# Nanobody variants against a Flavobacterium DUF3592 domain-containing protein

Target, DUF3592 domain-containing protein (possibly a single domain): MTRTEKILGTLFCLTMVFFIYLSNRDESKNNEMINKSKFTTIAKVYEIKSGKTYTYARFYFFFNQEKYYSGDYVSNDMRKTINRYYRVDLSSVDPKYSKIHLDQEVTDSIEIVKAGFKYK

Starting nanobody, numbered sequentially along the chain: QVQLVESGGGLVQPGGSLRLSCAASRSNLDDYSMGWYRQAPGKERESVASHLFLGTTYYADSVKGRFTISRDNAKNTVYLQMNSLKPEDTAVYYCTTRELDSDEPSWGQGTQVTVSS

Backbone model:
């Protein structure tokens, strides 16, 4: 490998490490905020955005008469989750900090209505 | 639109009690949550207590054990019993309602509560 190729490869690796660091920091802050004042409820997924390297779920939930929109990166193709209901953990102090659990679907109409949704 | 009429505010000594009432214009309250917010001068509006869907309740930490929310569906009315009042409870109290899956609640005009010696 040329000196230039070694330099470019090193810069690429450092860039990738930096993005991993930023992602982990953001996730740690979100988890910290949720764990300080955790409240568990139900969110509805209304949109899945998929790229080649990412999937982003958009969801909303209600906390005490207020509606909150949020989103999270998820690991798999989750288009089947659209218009379905899942457990979500949120910070009761700042509900914009939230974590949806797409492996925990809720189908009980009573729980869904308790969370503030019209269930069809 | 649901119209909301608050009543029961006033001036009271510290340690005293007041009961707020909020009458809703709609006859079927099963589809609505109802609750109370308050706003003190120079402060952000905050949630106080809510009677949520299917009888679930919410209370702000600052009022737990002192305030009780209740609901009379026959009268389309929600009540806030406020006991052991403190000067910090001084605010305009607003009744709110929100129907299932709605984006925004409906608001009453507010009623003043003043706790002062």
């Amino acid at each position: 490998m040329t000196r230039t190729e070694k330099i470019l490869g090193t810069l690429f690796c450092l860039t990738m490490v930096f993005f991993i660091y930023l992602s982990n920091r953001d996730e740690s802050k979100n988890n910290e905020m949720i764990n300080k004042s955790k409240f568990t409820t139900i969110a509805k997924v209304y949109e899945i955005k998929s790229g080649k390297t990412y999937t982003y779920a958009r969801f909303y939930f209600f906390f005490n008469q207020e509606k909150y929109y949020s989103g999270d990166y998820v690991s798999n193709d989750m288009r089947k989750t659209i218009n379905r209901y899942y457990r979500v953990d949120l910070s009761s102090v700042d509900p914009k900090y939230s974590k949806i659990h797409l492996d925990q679907e809720v189908t009980d109409s009573i729980e869904i209505v308790k969370a503030g949704f019209k269930y069809k | 639109q649901v119209q909301l009429v608050e009543s029961g505010g006033g001036l009271v000594q510290p340690g005293g009690s007041l009961r707020l009432s909020c009458a809703a214009s709609r006859s079927n309250l099963d589809d609505y949550s109802m609750g109370w917010y308050r706003q003190a001068p120079g402060k952000e509006r905050e949630s106080v207590a809510s009677h949520l869907f299917l009888g679930t309740t919410y209370y702000a930490d600052s009022v737990k054990g002192r305030f009780t929310i209740s609901r009379d569906n026959a009268k389309n009315t929600v009540y806030l019993q406020m006991n052991s009042l403190k000067p910090e409870d001084t605010a305009v109290y607003y009744c709110t309602t929100r129907e299932l899956d709605s984006d925004e609640p409906s608001w009453g005009q507010g009623t003043q509560v003043t706790v002062s010696s």

All structures and effects on binding were computed, not measured.

## 1. L100F

The CDR3 change L100F reduced predicted binding relative to the starting design, the initial reference. Leucine had rested against target V113, G116, F117 and K118, where a helix gives way to a loop. The mutant could not be placed reliably on the target, perhaps because a rigid ring fits this site less well than a branched aliphatic chain.

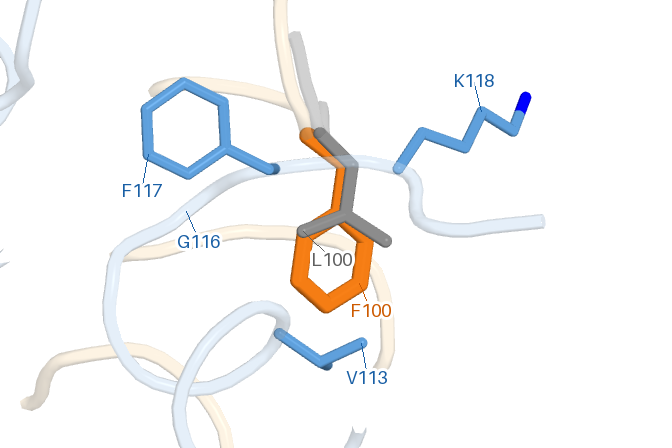
L100F beside target V113, G116, F117 and K118, with the old side chain gray, the new one orange and target residues blue. The close-ups each come from a single predicted structure, whose polar contacts are dashed; the discussion ignores those that don't recur across predictions.

## 2. L52A and R98S

Together, L52A in CDR2 and R98S in CDR3 sharply reduced predicted binding. Binder L52 had only grazed target N64 and Q65, whereas R98 had lain against F62 and Q65 and hydrogen-bonded to the Q65 backbone. No dependable complex emerged. Losing arginine's reach is a plausible cause, although neither change was tested alone.

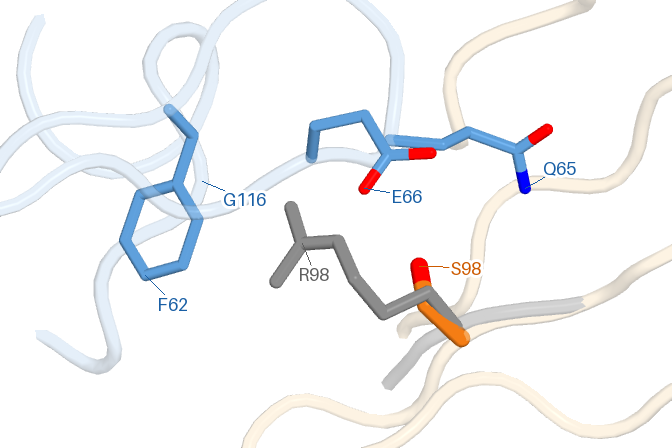
R98S laid onto the earlier design's pose, near target F62, Q65, E66 and G116.

## 3. L52Y and R98I

Pairing L52Y with R98I also left predicted binding greatly reduced, with no trustworthy binding orientation. Isoleucine offers nonpolar surface but lacks the long, hydrogen-bonding side chain that arginine extended toward target F62 and Q65. Tyrosine added bulk near target N64, so either change could have contributed.

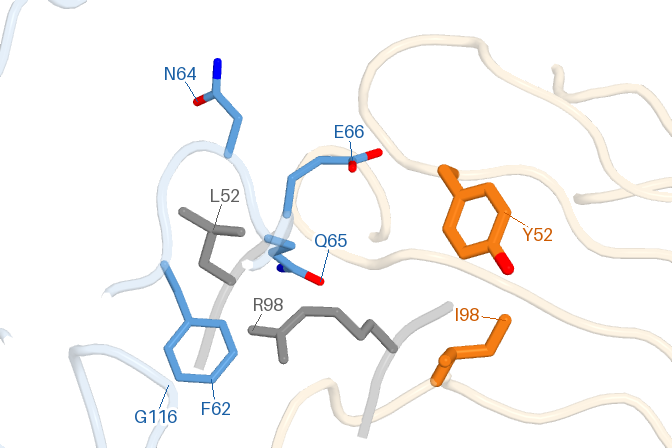
R98I and L52Y with target F62, N64, Q65, E66 and G116.

## 4. S33W

With S33W in CDR1, predicted binding was reduced. Serine had hydrogen-bonded to target Q65 through both its backbone and its side chain. The mutant's placement was uncertain, but replacing a small hydroxyl group with a bulky indole probably disturbed this close polar fit.

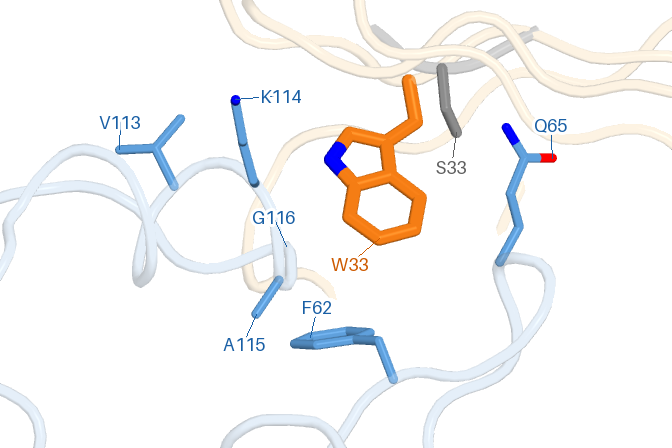
S33W with target F62, Q65, V113, K114, A115 and G116.

## 5. D101I

D101I in CDR3 caused a large reduction in predicted binding. Aspartate had hydrogen-bonded to target Y60 and the K118 backbone, lain against F117 and K118, and formed a main-chain hydrogen bond with G116. No reliable complex was obtained. Isoleucine cannot accept side-chain hydrogen bonds, which may have loosened this part of the loop.

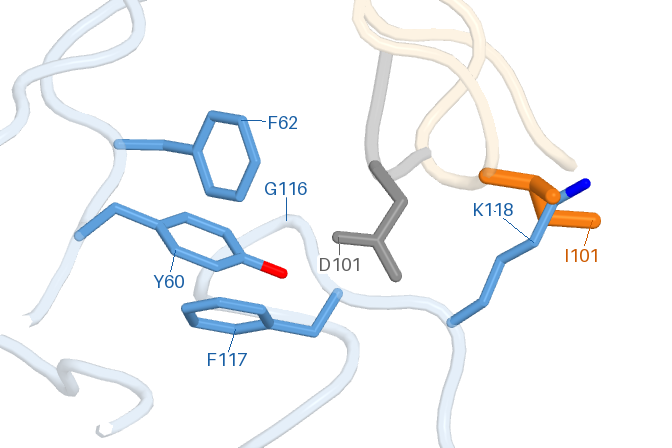
D101I superimposed on the earlier design's pose, near target Y60, F62, G116, F117 and K118.

## 6. G35T and L100Y

Predicted binding was strongly reduced when G35T in CDR1 was combined with L100Y, and the mutant had no well-defined position on the target. Threonine added bulk where glycine had just reached target Q65. Tyrosine, like phenylalanine earlier, put a ring where leucine had met target V113 and G116 to K118. The same poor fit may have applied, though G35T's share is unknown.

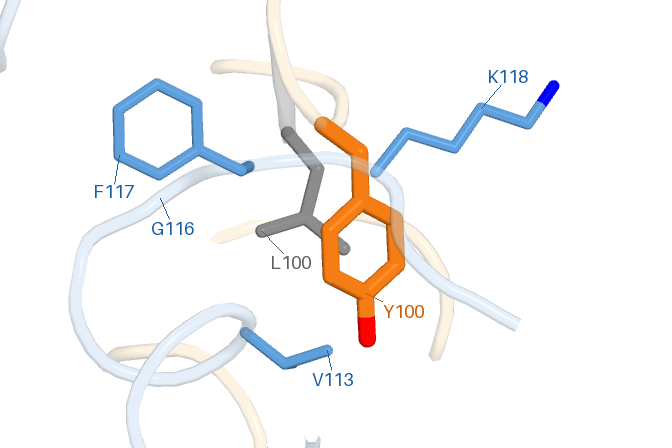
L100Y with target V113, G116, F117 and K118.

## 7. L54I

The CDR2 change L54I improved predicted binding, and this mutant became the reference. Both side chains lay against V113 and K114 on a target helix. Elsewhere, binder framework residue Y37 traded its hydrogen bond to target E66 for one to the F63 backbone and settled against Q65 and E66, while binder T96 lost its hydrogen bond to Q65. Isoleucine's different branching may have seated the nanobody better, but the local contacts alone did not explain the gain.

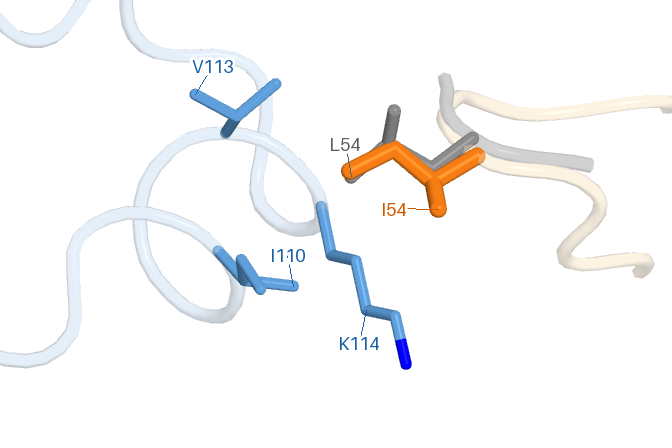
L54I with target I110, V113 and K114.

## 8. Y58L and D103T

Against the new reference, Y58L in CDR2 with D103T in CDR3 greatly reduced predicted binding. Binder Y58 had covered target F39, F63 and N64, and D103 had formed a salt bridge with K67. The mutant lacked both the aromatic ring and the negative charge, and its orientation was unresolved. Either loss could have been responsible.

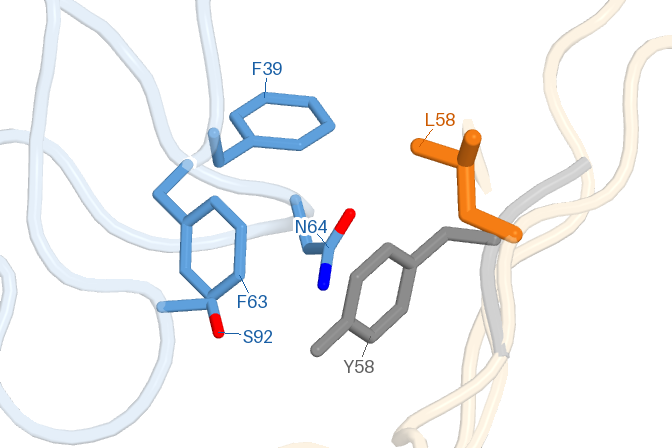
Y58L laid onto the earlier design's pose, near target F39, F63, N64 and S92.

## 9. G35A and D101P

A large reduction in predicted binding followed G35A with D101P, and no credible complex was modelled. In the reference, binder D101 lay against target F117 and K118 and shared a main-chain hydrogen bond with G116. Proline lacks both the carboxylate and a backbone NH, and it constrains the loop. Alanine's added methyl near target Q65 may also have mattered.

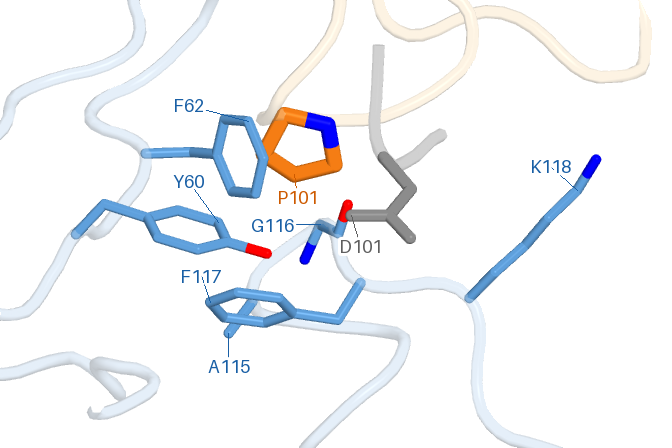
D101P placed on the earlier design's pose, near target Y60, F62, A115, G116, F117 and K118.

## 10. T96I and S102K

The CDR3 pair T96I and S102K reduced predicted binding. Isoleucine lay against target Q65 as threonine had. Binder S102 had brushed target F62 and K67, and lysine kept only the slight F62 contact. A lost hydroxyl beside Q65 or added positive charge near K67 might be unfavorable, but these small contact differences did not establish a cause.

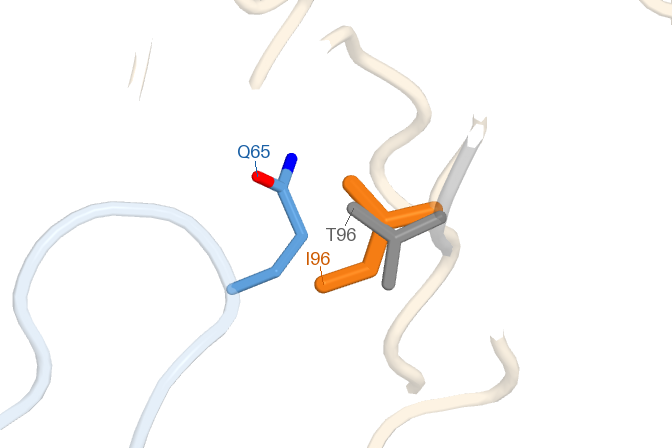
T96I beside target Q65.

## 11. S33A

Despite removing only a hydroxyl group, S33A greatly reduced predicted binding. The hydrogen bond to target Q65 disappeared, leaving alanine in marginal contact with N64 and Q65. Binder Y32 gained contact with target F62, A115 and G116, but binder Y37, L52 and F53 lost their respective interactions with the F63 backbone, N64 and G116. Serine's hydroxyl thus appeared to help align the wider interface.

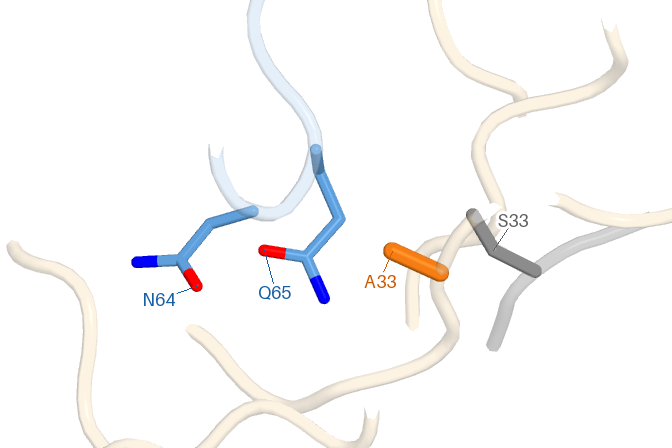
S33A with target N64 and Q65.

## 12. D103E

Predicted binding was essentially unchanged by D103E, which was not carried forward. Glutamate preserved the salt bridge to target K67, lay against that lysine and reached Y69 with a hydrogen bond. The additional contacts brought no evident benefit, possibly because the longer side chain costs more to hold in place.

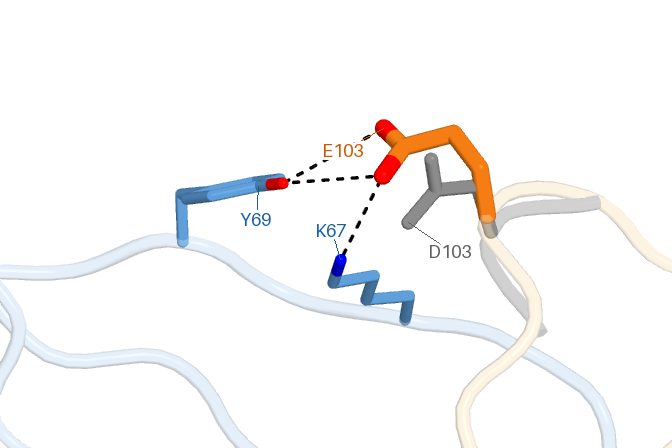
D103E with target K67 and Y69.

## 13. T96H and L100T

Combining T96H with L100T left predicted binding much reduced and the complex poorly defined. Histidine put a ring where threonine had adjoined target Q65, while the new threonine offered less nonpolar surface than leucine to target V113 and F117. Crowding at one site or underfilling at the other could account for the result.

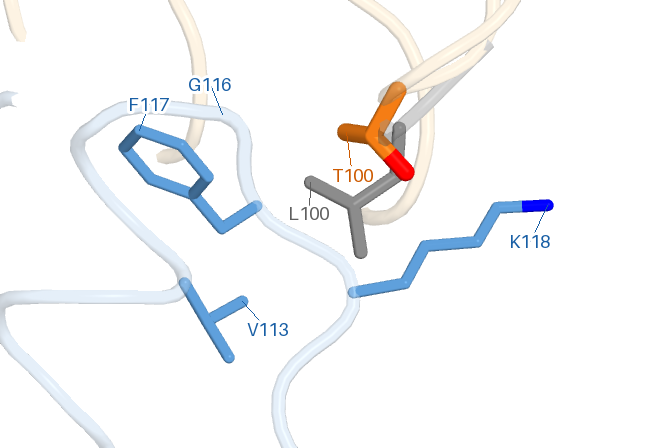
L100T with target V113, G116, F117 and K118.

## 14. S33R

S33R reduced predicted binding by a wide margin. Serine's side-chain hydrogen bond to target Q65 gave way to a backbone one, and arginine lay along Q65 and reached the V113 backbone. Binder Y37 switched its hydrogen bond from the target F63 backbone to that of N64 and left E66, while binder S50 lost contact with N64. New contacts from binder L52 to target F39 and binder F53 to target A115 evidently did not compensate. As with tryptophan and alanine, the loss of a short hydroxyl side chain seemed to be the common problem.

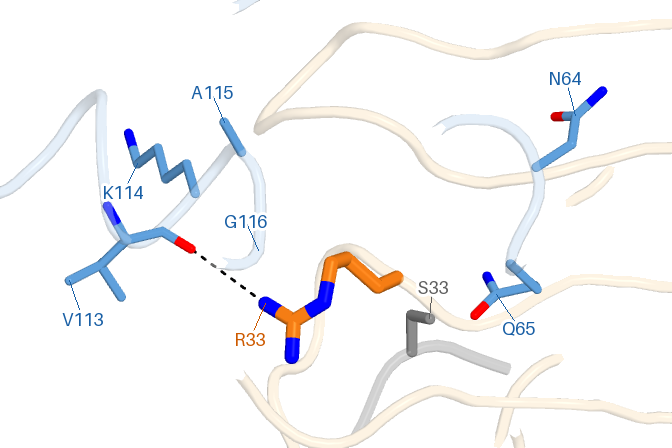
S33R with target N64, Q65, V113, K114, A115 and G116.

## 15. I54L and D103E

Reverting I54L while introducing D103E reduced predicted binding. Leucine touched target I110 and K114 rather than V113 and K114, and glutamate again engaged K67 and Y69. Binder Y37 moved its hydrogen bond from the target F63 backbone to that of N64 and left E66, and binder S50 lost contact with N64. Because D103E alone had been neutral, the reversion was the likelier cause.

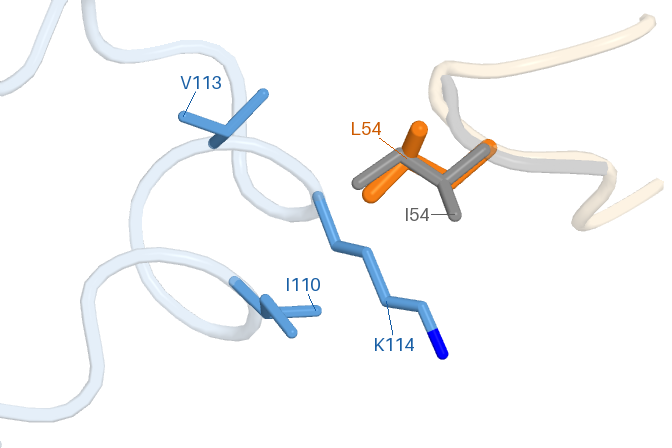
I54L with target I110, V113 and K114.

## 16. T56W and R98N

The mutant carrying T56W in CDR2 and R98N showed greatly reduced predicted binding and could not be positioned with confidence. Binder R98 had lain against target F62 and Q65 and hydrogen-bonded to the N64 and Q65 backbone, a span probably beyond asparagine. Tryptophan introduced bulk where threonine had skimmed target K114, so the loss could not be assigned to R98N alone.

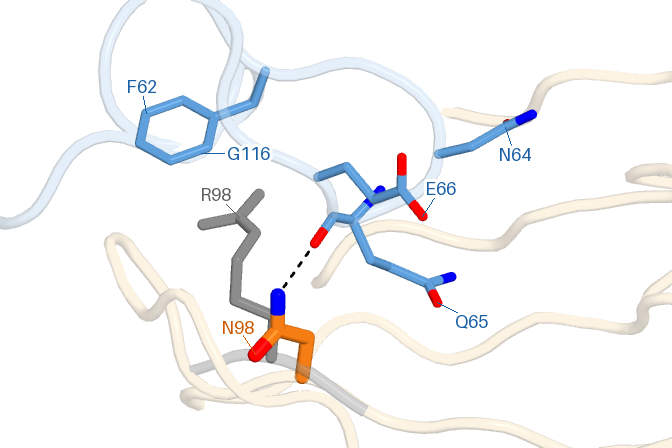
R98N with target F62, N64, Q65, E66 and G116.

## 17. L52N and T56D

Together, the CDR2 changes L52N and T56D improved predicted binding, and both were kept. Asparagine hydrogen-bonded to target N64, which leucine had only rested against. Aspartate made fuller contact with target K114 than threonine had, bringing a complementary charge nearby, although no salt bridge was modelled. Both fits were chemically reasonable, but their contributions were not separated.

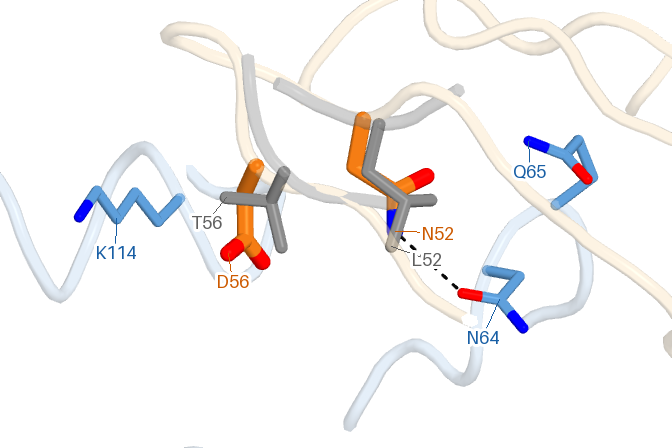
L52N and T56D with target N64, Q65 and K114.

## Final design and target preferences

The best design carried L52N, L54I and T56D: QVQLVESGGGLVQPGGSLRLSCAASRSNLDDYSMGWYRQAPGKERESVASHNFIGDTYYADSVKGRFTISRDNAKNTVYLQMNSLKPEDTAVYYCTTRELDSDEPSWGQGTQVTVSS

Its predicted binding was greatly improved over the start, with moderate confidence in the modelled interface.

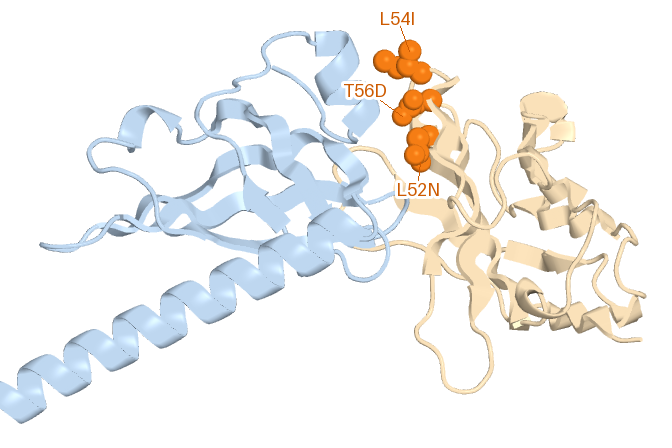
The final complex, with the target pale blue, the binder pale orange and side chains that differ from the start as orange spheres.

Around the target's N64–Q65 loop, the predictions favored compact hydrogen-bonding side chains. Binder S33 was the clearest case, since smaller and larger replacements all reduced predicted binding. S47, S50 and N52 also bonded to this loop, Y37 and R98 engaged its backbone, and Y58 covered the neighboring target F39 and F63.

Near target V113, the predictions favored branched aliphatic residues: isoleucine over leucine at binder position 54, and leucine over phenylalanine at 100. Aspartate was preferred to isoleucine at 101, beside target G116 to K118. Either acidic residue served at binder 103 opposite target K67, and D56 opposite target K114 was favorable in combination with N52.

The predictions argued against replacing binder S33 or D101 and against aromatic rings at 100. Replacing R98, Y58, G35 or T96, or removing the charge at 103, also accompanied losses, though only in paired changes. Extra contacts alone did not ensure better predicted binding; the gains came from modest CDR2 changes that left the polar contacts around target Q65 largely in place.